Interviewer: The target is a GDSL esterase/lipase from Glycine subgen. Soja: MESLVKQMSVNLKRLHSLGIKKVAVGLLQPIGCFPGLNVIFCRTNCIGLLNVISKDHNKMLLKAVQELNKEAAVKSVFITLDLYNSFLSAIETMQKKRAEKSTLMNPLQPCCEGNKLEDSCGSVDDEGSKKYSLCENPKLSFFWDTLHPSQNGWFAVYTILQSTLGQLIT

The starting nanobody, numbered sequentially along its chain, is: EVKLVESGGGLVQPGGSLRLSCAASGSTRIGLLMGWYRQTPGKQRDLVADILSSGYTLYGDSVKGRFTISRDNTKNTVYLQMNSLKPEDTAVYYCYGILGLVRAYWGQGTQVTVSS

Folding the sequences together gives this model.
């Protein structure tokens, strides 16, 4: 984690030195919520101890961004996108709504998933038969596959981040 | 093929102790997260304890102070020392592991029964 943040800082300095005036720096999302890791709990909750890894990374990254902005002598060259809290907030909102209306899709369930542990979304066998399954309504999913948000998932996250994203154009 | 193999379950009297072991075999990846959940019939699995490869631990409230999780990274093995056992600790104890960031695995479970 520490060496990754140091390398990111070097790369961010390089971007600024090339004349880029605003840079968005994504915080690490809550990795304990990834469906590929969360399958072992029937996707009822995120794995809290894995989210500690995300929090520790983000603490170091936020500190590094603060120092980079001091060195740049210009306020807010590097703007952090809080993917950690925005993902959690979006997921918790969908979980709360699902608790009130059980027909809603579980946000931790991916829409596309391999039939076996070793199979991937989109994979086929030698006869061309699908080795994966799709959910009934992809537009209601939060995760498209075991790692990636769906279009709906990203929309929910970006809605939470709108004011932060506005800072990049000022 | 990756397997998580539990051992150490059994029957014990109230106030007794047991030590559970779980070894990951068939993988060269270190267990990023390993731990234990337990399940009584008709209920969801509850966190008992988990541990990161770094040594960070998390305990369920009902076992804090009585159970200790530890690991041997060279053997990719996690241990659960269960002291001061109560009848309420009776359950099937499942090992789980996340080996690298690839996927998660469950063991088949080991029965722990705390009864006179």
């Amino acid at each position: 984690m520490e060496s990754l943040v140091k390398q990111m800082s070097v790369n961010l300095k390089r971007l600024h030195s090339l004349g880029i005036k605003k840079v968005a720096v994504g915080l690490l999302q809550p990795i304990g919520c990834f469906p590929g890791l969360n399958v072992i709990f029937c996707r009822t909750n995120c794995i809290g101890l894995l989210n500690v890894i995300s929090k520790d990374h983000n603490k170091m990254l936020l500190k590094a961004v603060q120092e980079l902005n001091k060195e740049a002598a210009v306020k807010s060259v590097f703007i952090t996108l809080d993917l950690y809290n925005s993902f959690l907030s979006a997921i918790e909102t969908m979980q709360k709504k699902r608790a009130e209306k059980s027909t809603l899709m579980n946000p931790l369930q991916p829409c596309c998933e391999g039939n076996k542990l070793e199979d991937s979304c989109g994979s086929v066998d030698d006869e061309g038969s699908k080795k994966y399954s799709l959910c009934e309504n992809p537009k209601l999913s939060f995760f498209w596959d075991t790692l990636h948000p769906s279009q709906n998932g990203w929309f929910a996250v970006y809605t939470i981040l709108q004011s932060t994203l506005g800072q990049l154009i000022t | 093929e990756v397997k998580l193999v539990e051992s150490g379950g059994g029957l014990v009297q109230p106030g007794g102790s047991l030590r559970l072991s779980c070894a990951a075999s068939g993988s060269t990846r270190i267990g990023l997260l390993m731990g234990w959940y337990r399940q009584t019939p008709g209920k969801q699995r509850d966190l008992v304890a988990d541990i990161l490869s770094s040594g960070y631990t998390l305990y369920g409230d009902s076992v804090k102070g009585r159970f200790t999780i530890s690991r041997d990274n060279t053997k990719n093995t996690v241990y659960l020392q269960m002291n001061s056992l109560k009848p309420e600790d009776t359950a099937v104890y499942y090992c789980y592991g996340i080996l690298g960031l690839v996927r998660a695995y469950w063991g088949q479970g080991t029965q722990v029964t705390v009864s006179s």

Designer: All structures and binding effects here are computed predictions, not experimental measurements.

Interviewer: Judge the nanobody variant with L52I, Y96N and Y105N: does predicted binding drop?

Designer: No, it holds about steady, so the starting design remains the parent sequence. These substitutions reshape a CDR2 leucine and remove two CDR3 rings, but neither design docks convincingly, so contacts offer no explanation.

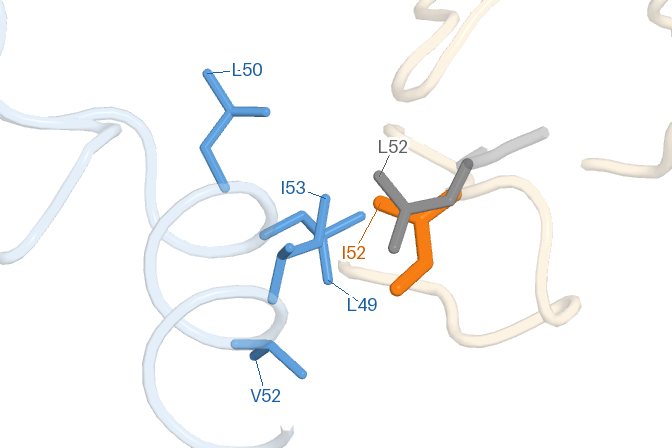
L52I is shown with the old side chain gray, the new one orange, and target L49, L50, V52 and I53 blue. Each close-up shows one of several predicted models, with close polar atoms joined by dashes; the text counts only contacts that most of the models share.

Interviewer: Describe the change in predicted affinity from I98V.

Designer: Predicted affinity rises, and this becomes the parent sequence. The binder now takes up a definite position, with its CDR3 V98 against L37 on a target helix. Valine is isoleucine shortened by one carbon, so it may fit this hydrophobic spot more easily.

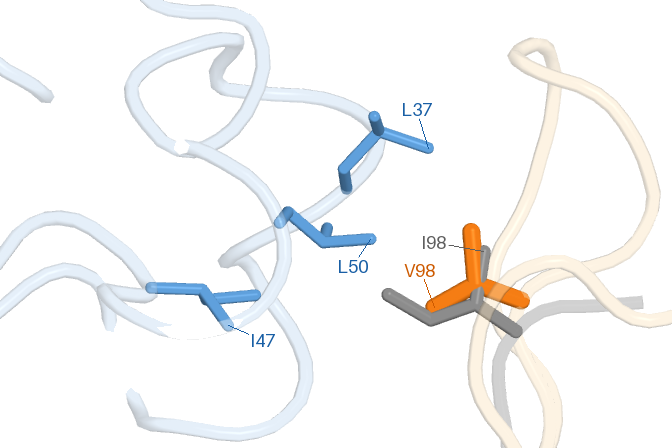
I98V is shown with target L37, I47 and L50.

Interviewer: What happens to binding with Y105F?

Designer: It is predicted to stay put, and the parent sequence stands. With or without its hydroxyl, this CDR3 ring makes no consistent contact with the target. Elsewhere, binder D50 gains contact with target L49, while binder L52 loses target V52.

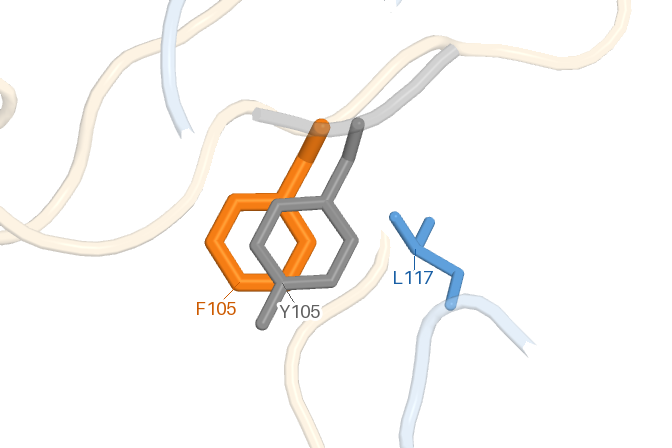
Y105F is shown with target L117.

Interviewer: Is binding preserved, improved or reduced following L52F?

Designer: Reduced, in the prediction. The CDR2 leucine nestles against target L49, V52 and I53, whereas the variant cannot be placed reliably. Phenylalanine is also hydrophobic, but its ring may be too bulky for that helical patch.

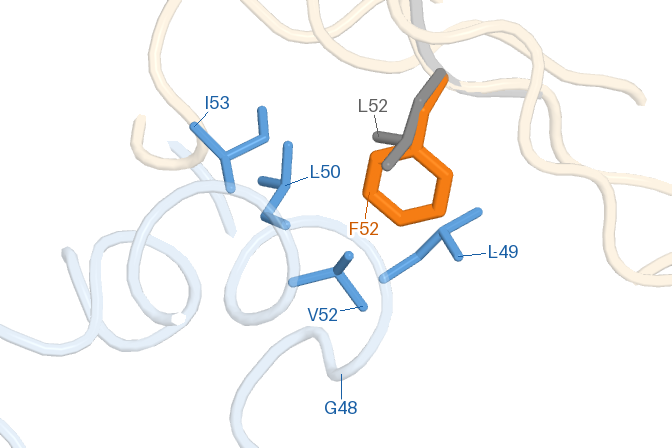
L52F is overlaid on the parent's pose, with target L49, V52 and I53.

Interviewer: What is your best estimate for R29F, Y56R and A104D together?

Designer: They weaken binding, by this estimate, and the docking becomes uncertain. In the parent sequence, binder R29 has no lasting partner, Y56 lies against target V52, and A104 meets target I40. Putting charges at two hydrophobic contacts could be costly, though this round cannot separate the substitutions.

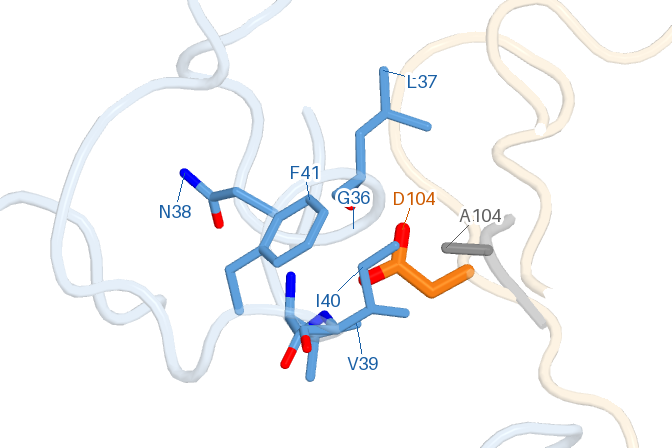
A104D is overlaid on the parent's pose, with target L37, V39, I40 and F41.

Interviewer: Does combining L33A, Y96A and V98P reduce affinity?

Designer: Yes, predicted affinity falls sharply, with no dependable binding position. Binder L33 normally rests on target L49 and L50, Y96 on target I40 and F41, and V98 on target L37. The alanines remove hydrophobic surface and proline constrains the backbone, and any of these might contribute.

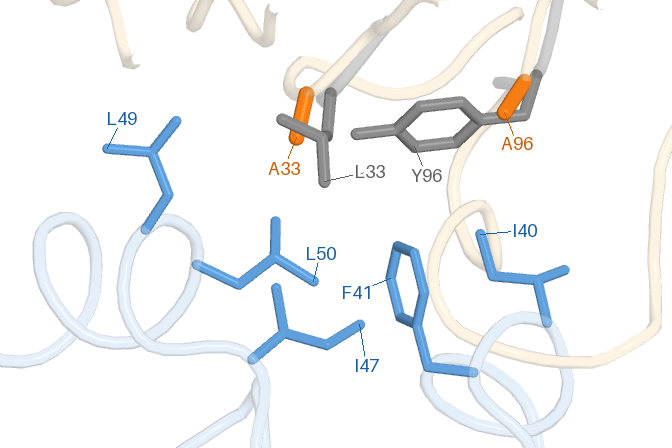
L33A and Y96A are overlaid on the parent's pose, with target I40, F41, L49 and L50.

Interviewer: Judge the variant with L33Q, Y56W and R103F: does binding drop?

Designer: Yes, predicted binding drops steeply, and the placement is unclear. Glutamine puts a polar amide where the binder met target L49 and L50, and tryptophan enlarges the ring that met target V52. Phenylalanine replaces a CDR3 arginine that only grazed the target. No single substitution can take the blame.

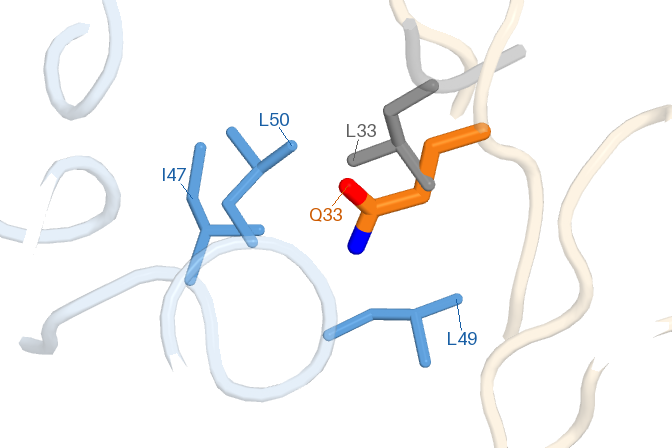
L33Q is shown with target I47, L49 and L50.

Interviewer: Describe the change in predicted affinity from R103K.

Designer: Predicted affinity holds about steady, so arginine stays. It brushes target G36, L37, L117, E118 and S120, while lysine brushes only L37, which binder A104 now also contacts. Such light contacts probably make the two positive side chains interchangeable.

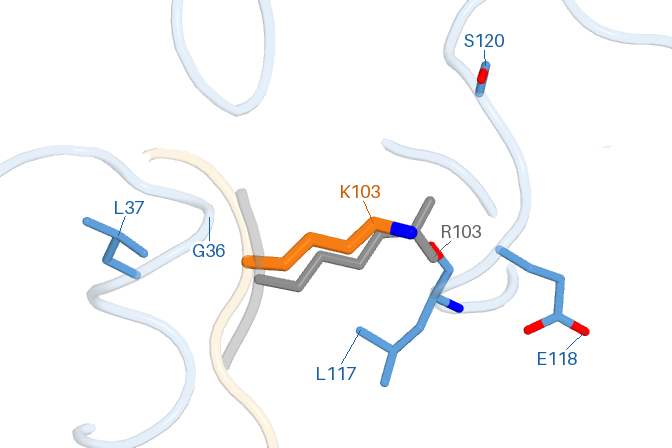
R103K is shown with target G36, L37, L117, E118 and S120.

Interviewer: What happens to binding with A104D alone?

Designer: It is expected to go down. The CDR3 alanine sits against target I40, and with aspartate the binder finds no clear position. Burying a carboxylate beside isoleucine would strip away its water without supplying a polar partner, which may explain the loss.

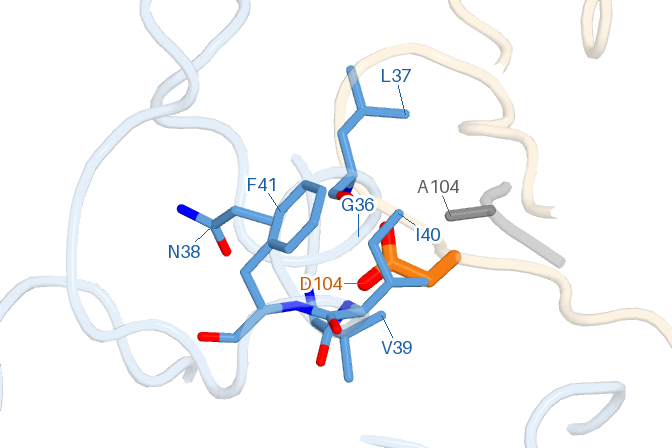
A104D is overlaid on the parent's pose, with target G36 through F41.

Interviewer: Is binding preserved, improved or reduced following L33I, I51F and R103W?

Designer: Greatly reduced, as modelled, with no trustworthy docking. Isoleucine changes the branching of a side chain that met target L49 and L50. Binder I51, which skimmed target L49, and the lightly engaged R103 both become bulky aromatics. Poor shape fit is plausible, but the effects are entangled.

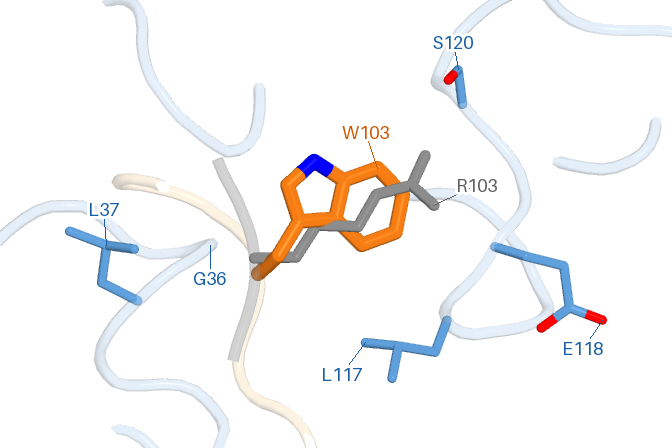
R103W is overlaid on the parent's pose, with target L37, L117 and E118.

Interviewer: Would you estimate that L32F, L33K and Y56F strengthen, weaken or preserve binding?

Designer: They weaken it greatly, by this estimate, leaving the complex poorly defined. Binder L32 lightly touched target L50 and I53, and Y56 leaned on target V52. Lysine at binder 33 brings charge to a contact with target L49 and L50, making it a suspect, although its effect is not isolated.

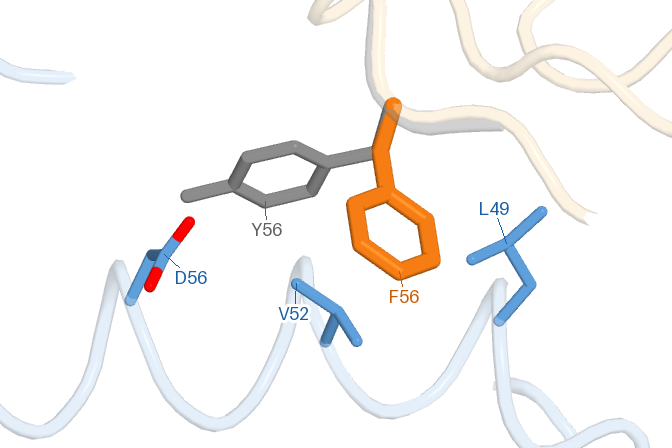
Y56F is overlaid on the parent's pose, with target L49, V52 and D56.

Interviewer: Does L52M reduce affinity?

Designer: Yes, it reduces predicted affinity. Leucine's contacts with target L49, V52 and I53 give way to an uncertain placement. Taken with phenylalanine, the longer, flexible methionine suggests that shape matters here as well as hydrophobicity.

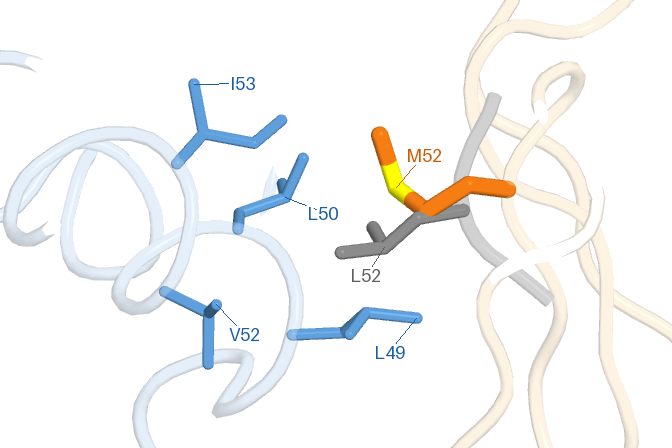
L52M is shown with target L49, L50, V52 and I53.

Interviewer: Judge the L52V variant: does binding drop?

Designer: No, predicted binding holds roughly steady, and the parent sequence keeps leucine. Valine retains target L49 and I53 while losing target V52. A compact, branched side chain seems sufficient.

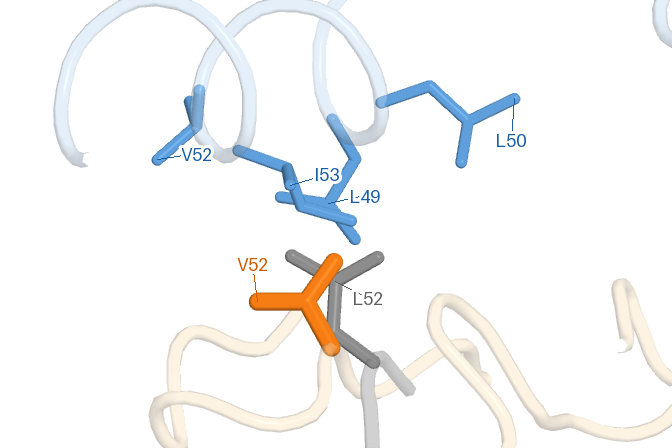
L52V is shown with target L49, L50, V52 and I53.

Interviewer: Describe the change in predicted affinity from L58N.

Designer: Predicted affinity rises greatly, giving a new parent sequence. The CDR2 leucine hardly reached target L49, whereas asparagine sits against it. In the binder's framework, Y37 gains target I40, and R45 gains contact with target C42 and a hydrogen bond to the backbone of target I40. Binder L52 loses target V52. The benefit may therefore come from the whole binder settling differently.

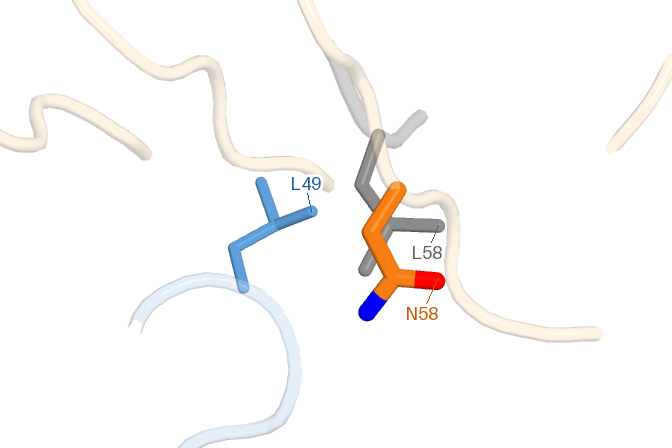
L58N is shown with target L49.

Interviewer: What happens to binding with I51L?

Designer: It is expected to stay put, and the substitution is not kept. Both isomers merely skim target L49, so this CDR2 side chain probably contributes little directly.

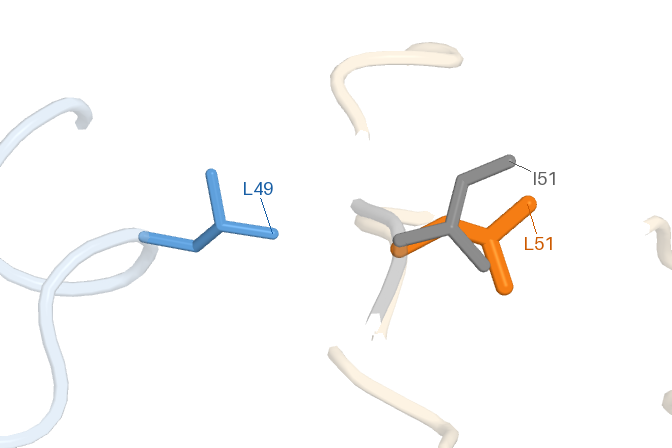
I51L is shown with target L49.

Interviewer: Is binding preserved, improved or reduced following G31L, Y56L and G100D?

Designer: Improved, in the prediction, and all three enter the parent sequence. Binder L56 keeps tyrosine's contact with target V52 and adds target L49. Binder position 31 still has no regular partner, while D100 grazes target L37, where glycine made no lasting contact. Binder L101 also gains target I31, and A104 gains target L37. Broader hydrophobic contact may explain the gain, but the credit belongs to the set.

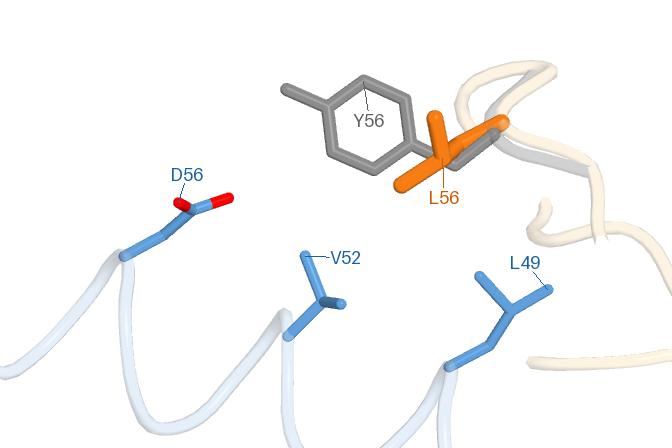
Y56L is shown with target L49, V52 and D56.

Interviewer: What is your best estimate for L52F in this parent sequence?

Designer: It weakens binding greatly, by this estimate. Leucine meets target L49 and I53, but phenylalanine keeps only I53. Binder L32 also loses target L50, and binder L56 loses target V52, as though the ring pries its neighbours off the helix.

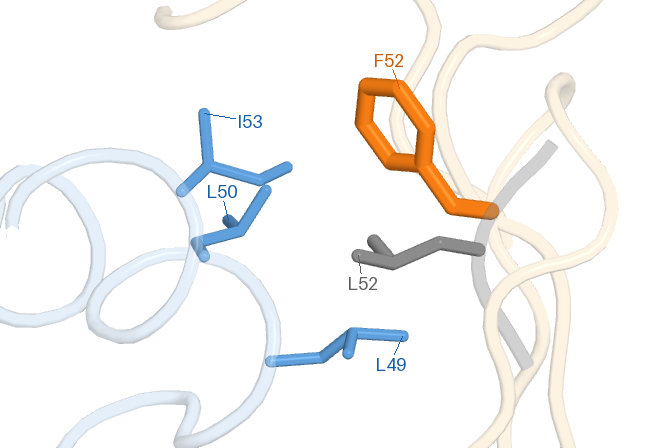
L52F is shown with target L49, L50 and I53.

Interviewer: Does D50E reduce affinity?

Designer: Yes, it reduces predicted affinity, so aspartate stays. The longer CDR2 glutamate keeps target L49 and forms a salt bridge with target R43. Binder Y37 hydrogen-bonds to that arginine too, and binder V98 and A104 gain target F41. However, Y37 leaves target I40, and binder R45 loses both target F41 and its hydrogen bond to the I40 backbone. The new contacts apparently fail to repay those losses.

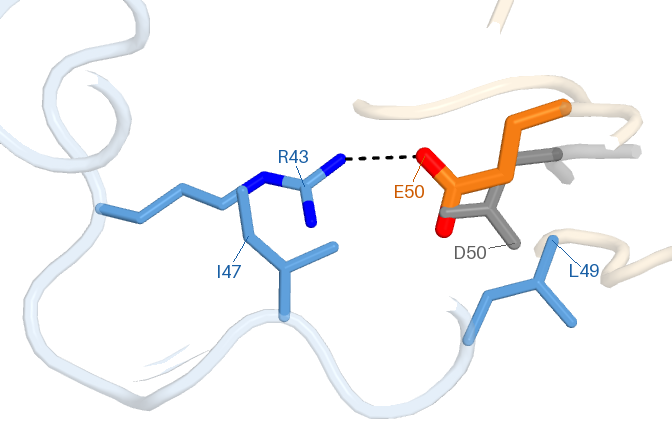
D50E is shown with target R43, I47 and L49.

Interviewer: Which design comes out best overall?

Designer: The one carrying G31L, Y56L, L58N, I98V and G100D. It has a confidently modelled interface and is predicted to bind far better than the starting design.

Its sequence is: EVKLVESGGGLVQPGGSLRLSCAASGSTRILLLMGWYRQTPGKQRDLVADILSSGLTNYGDSVKGRFTISRDNTKNTVYLQMNSLKPEDTAVYYCYGVLDLVRAYWGQGTQVTVSS

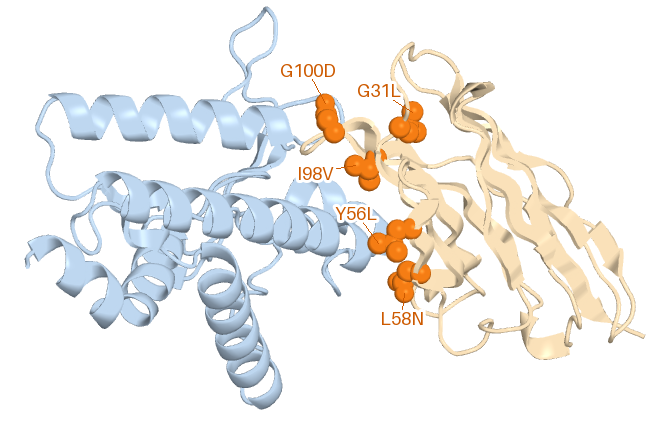
The final complex is shown with the target pale blue, the binder pale orange, and side chains that differ from the start as orange spheres.

Interviewer: What does this target want from a binder?

Designer: The predictions favor close-fitting, mostly hydrophobic cover for a largely helical surface. Binder L32, L33, L52 and L56, joined by the polar D50 and N58, cover the patch formed by target L49, L50, V52 and I53. Framework Y37, R45 and L47, with CDR3 Y96, gather around target I40 and F41, where R45 supplies a hydrogen bond to the target backbone. Binder V98 and A104 meet target L37, and binder L101, V102 and W106 extend the interface to target residues including F34, L147 and L117.

On the binder, they favor valine over isoleucine at 98, asparagine over leucine at 58, leucine or valine at 52, and alanine over aspartate at 104. Leucine at 33 and 56 and tyrosine at 96 look suitable, though that rests on contacts and combined substitutions. Positions 51, 103 and 105 tolerate the conservative changes tried. The predictions argue against phenylalanine or methionine at 52, a negative charge at 104, and lengthening D50 to gain a salt bridge at the expense of the framework's contacts.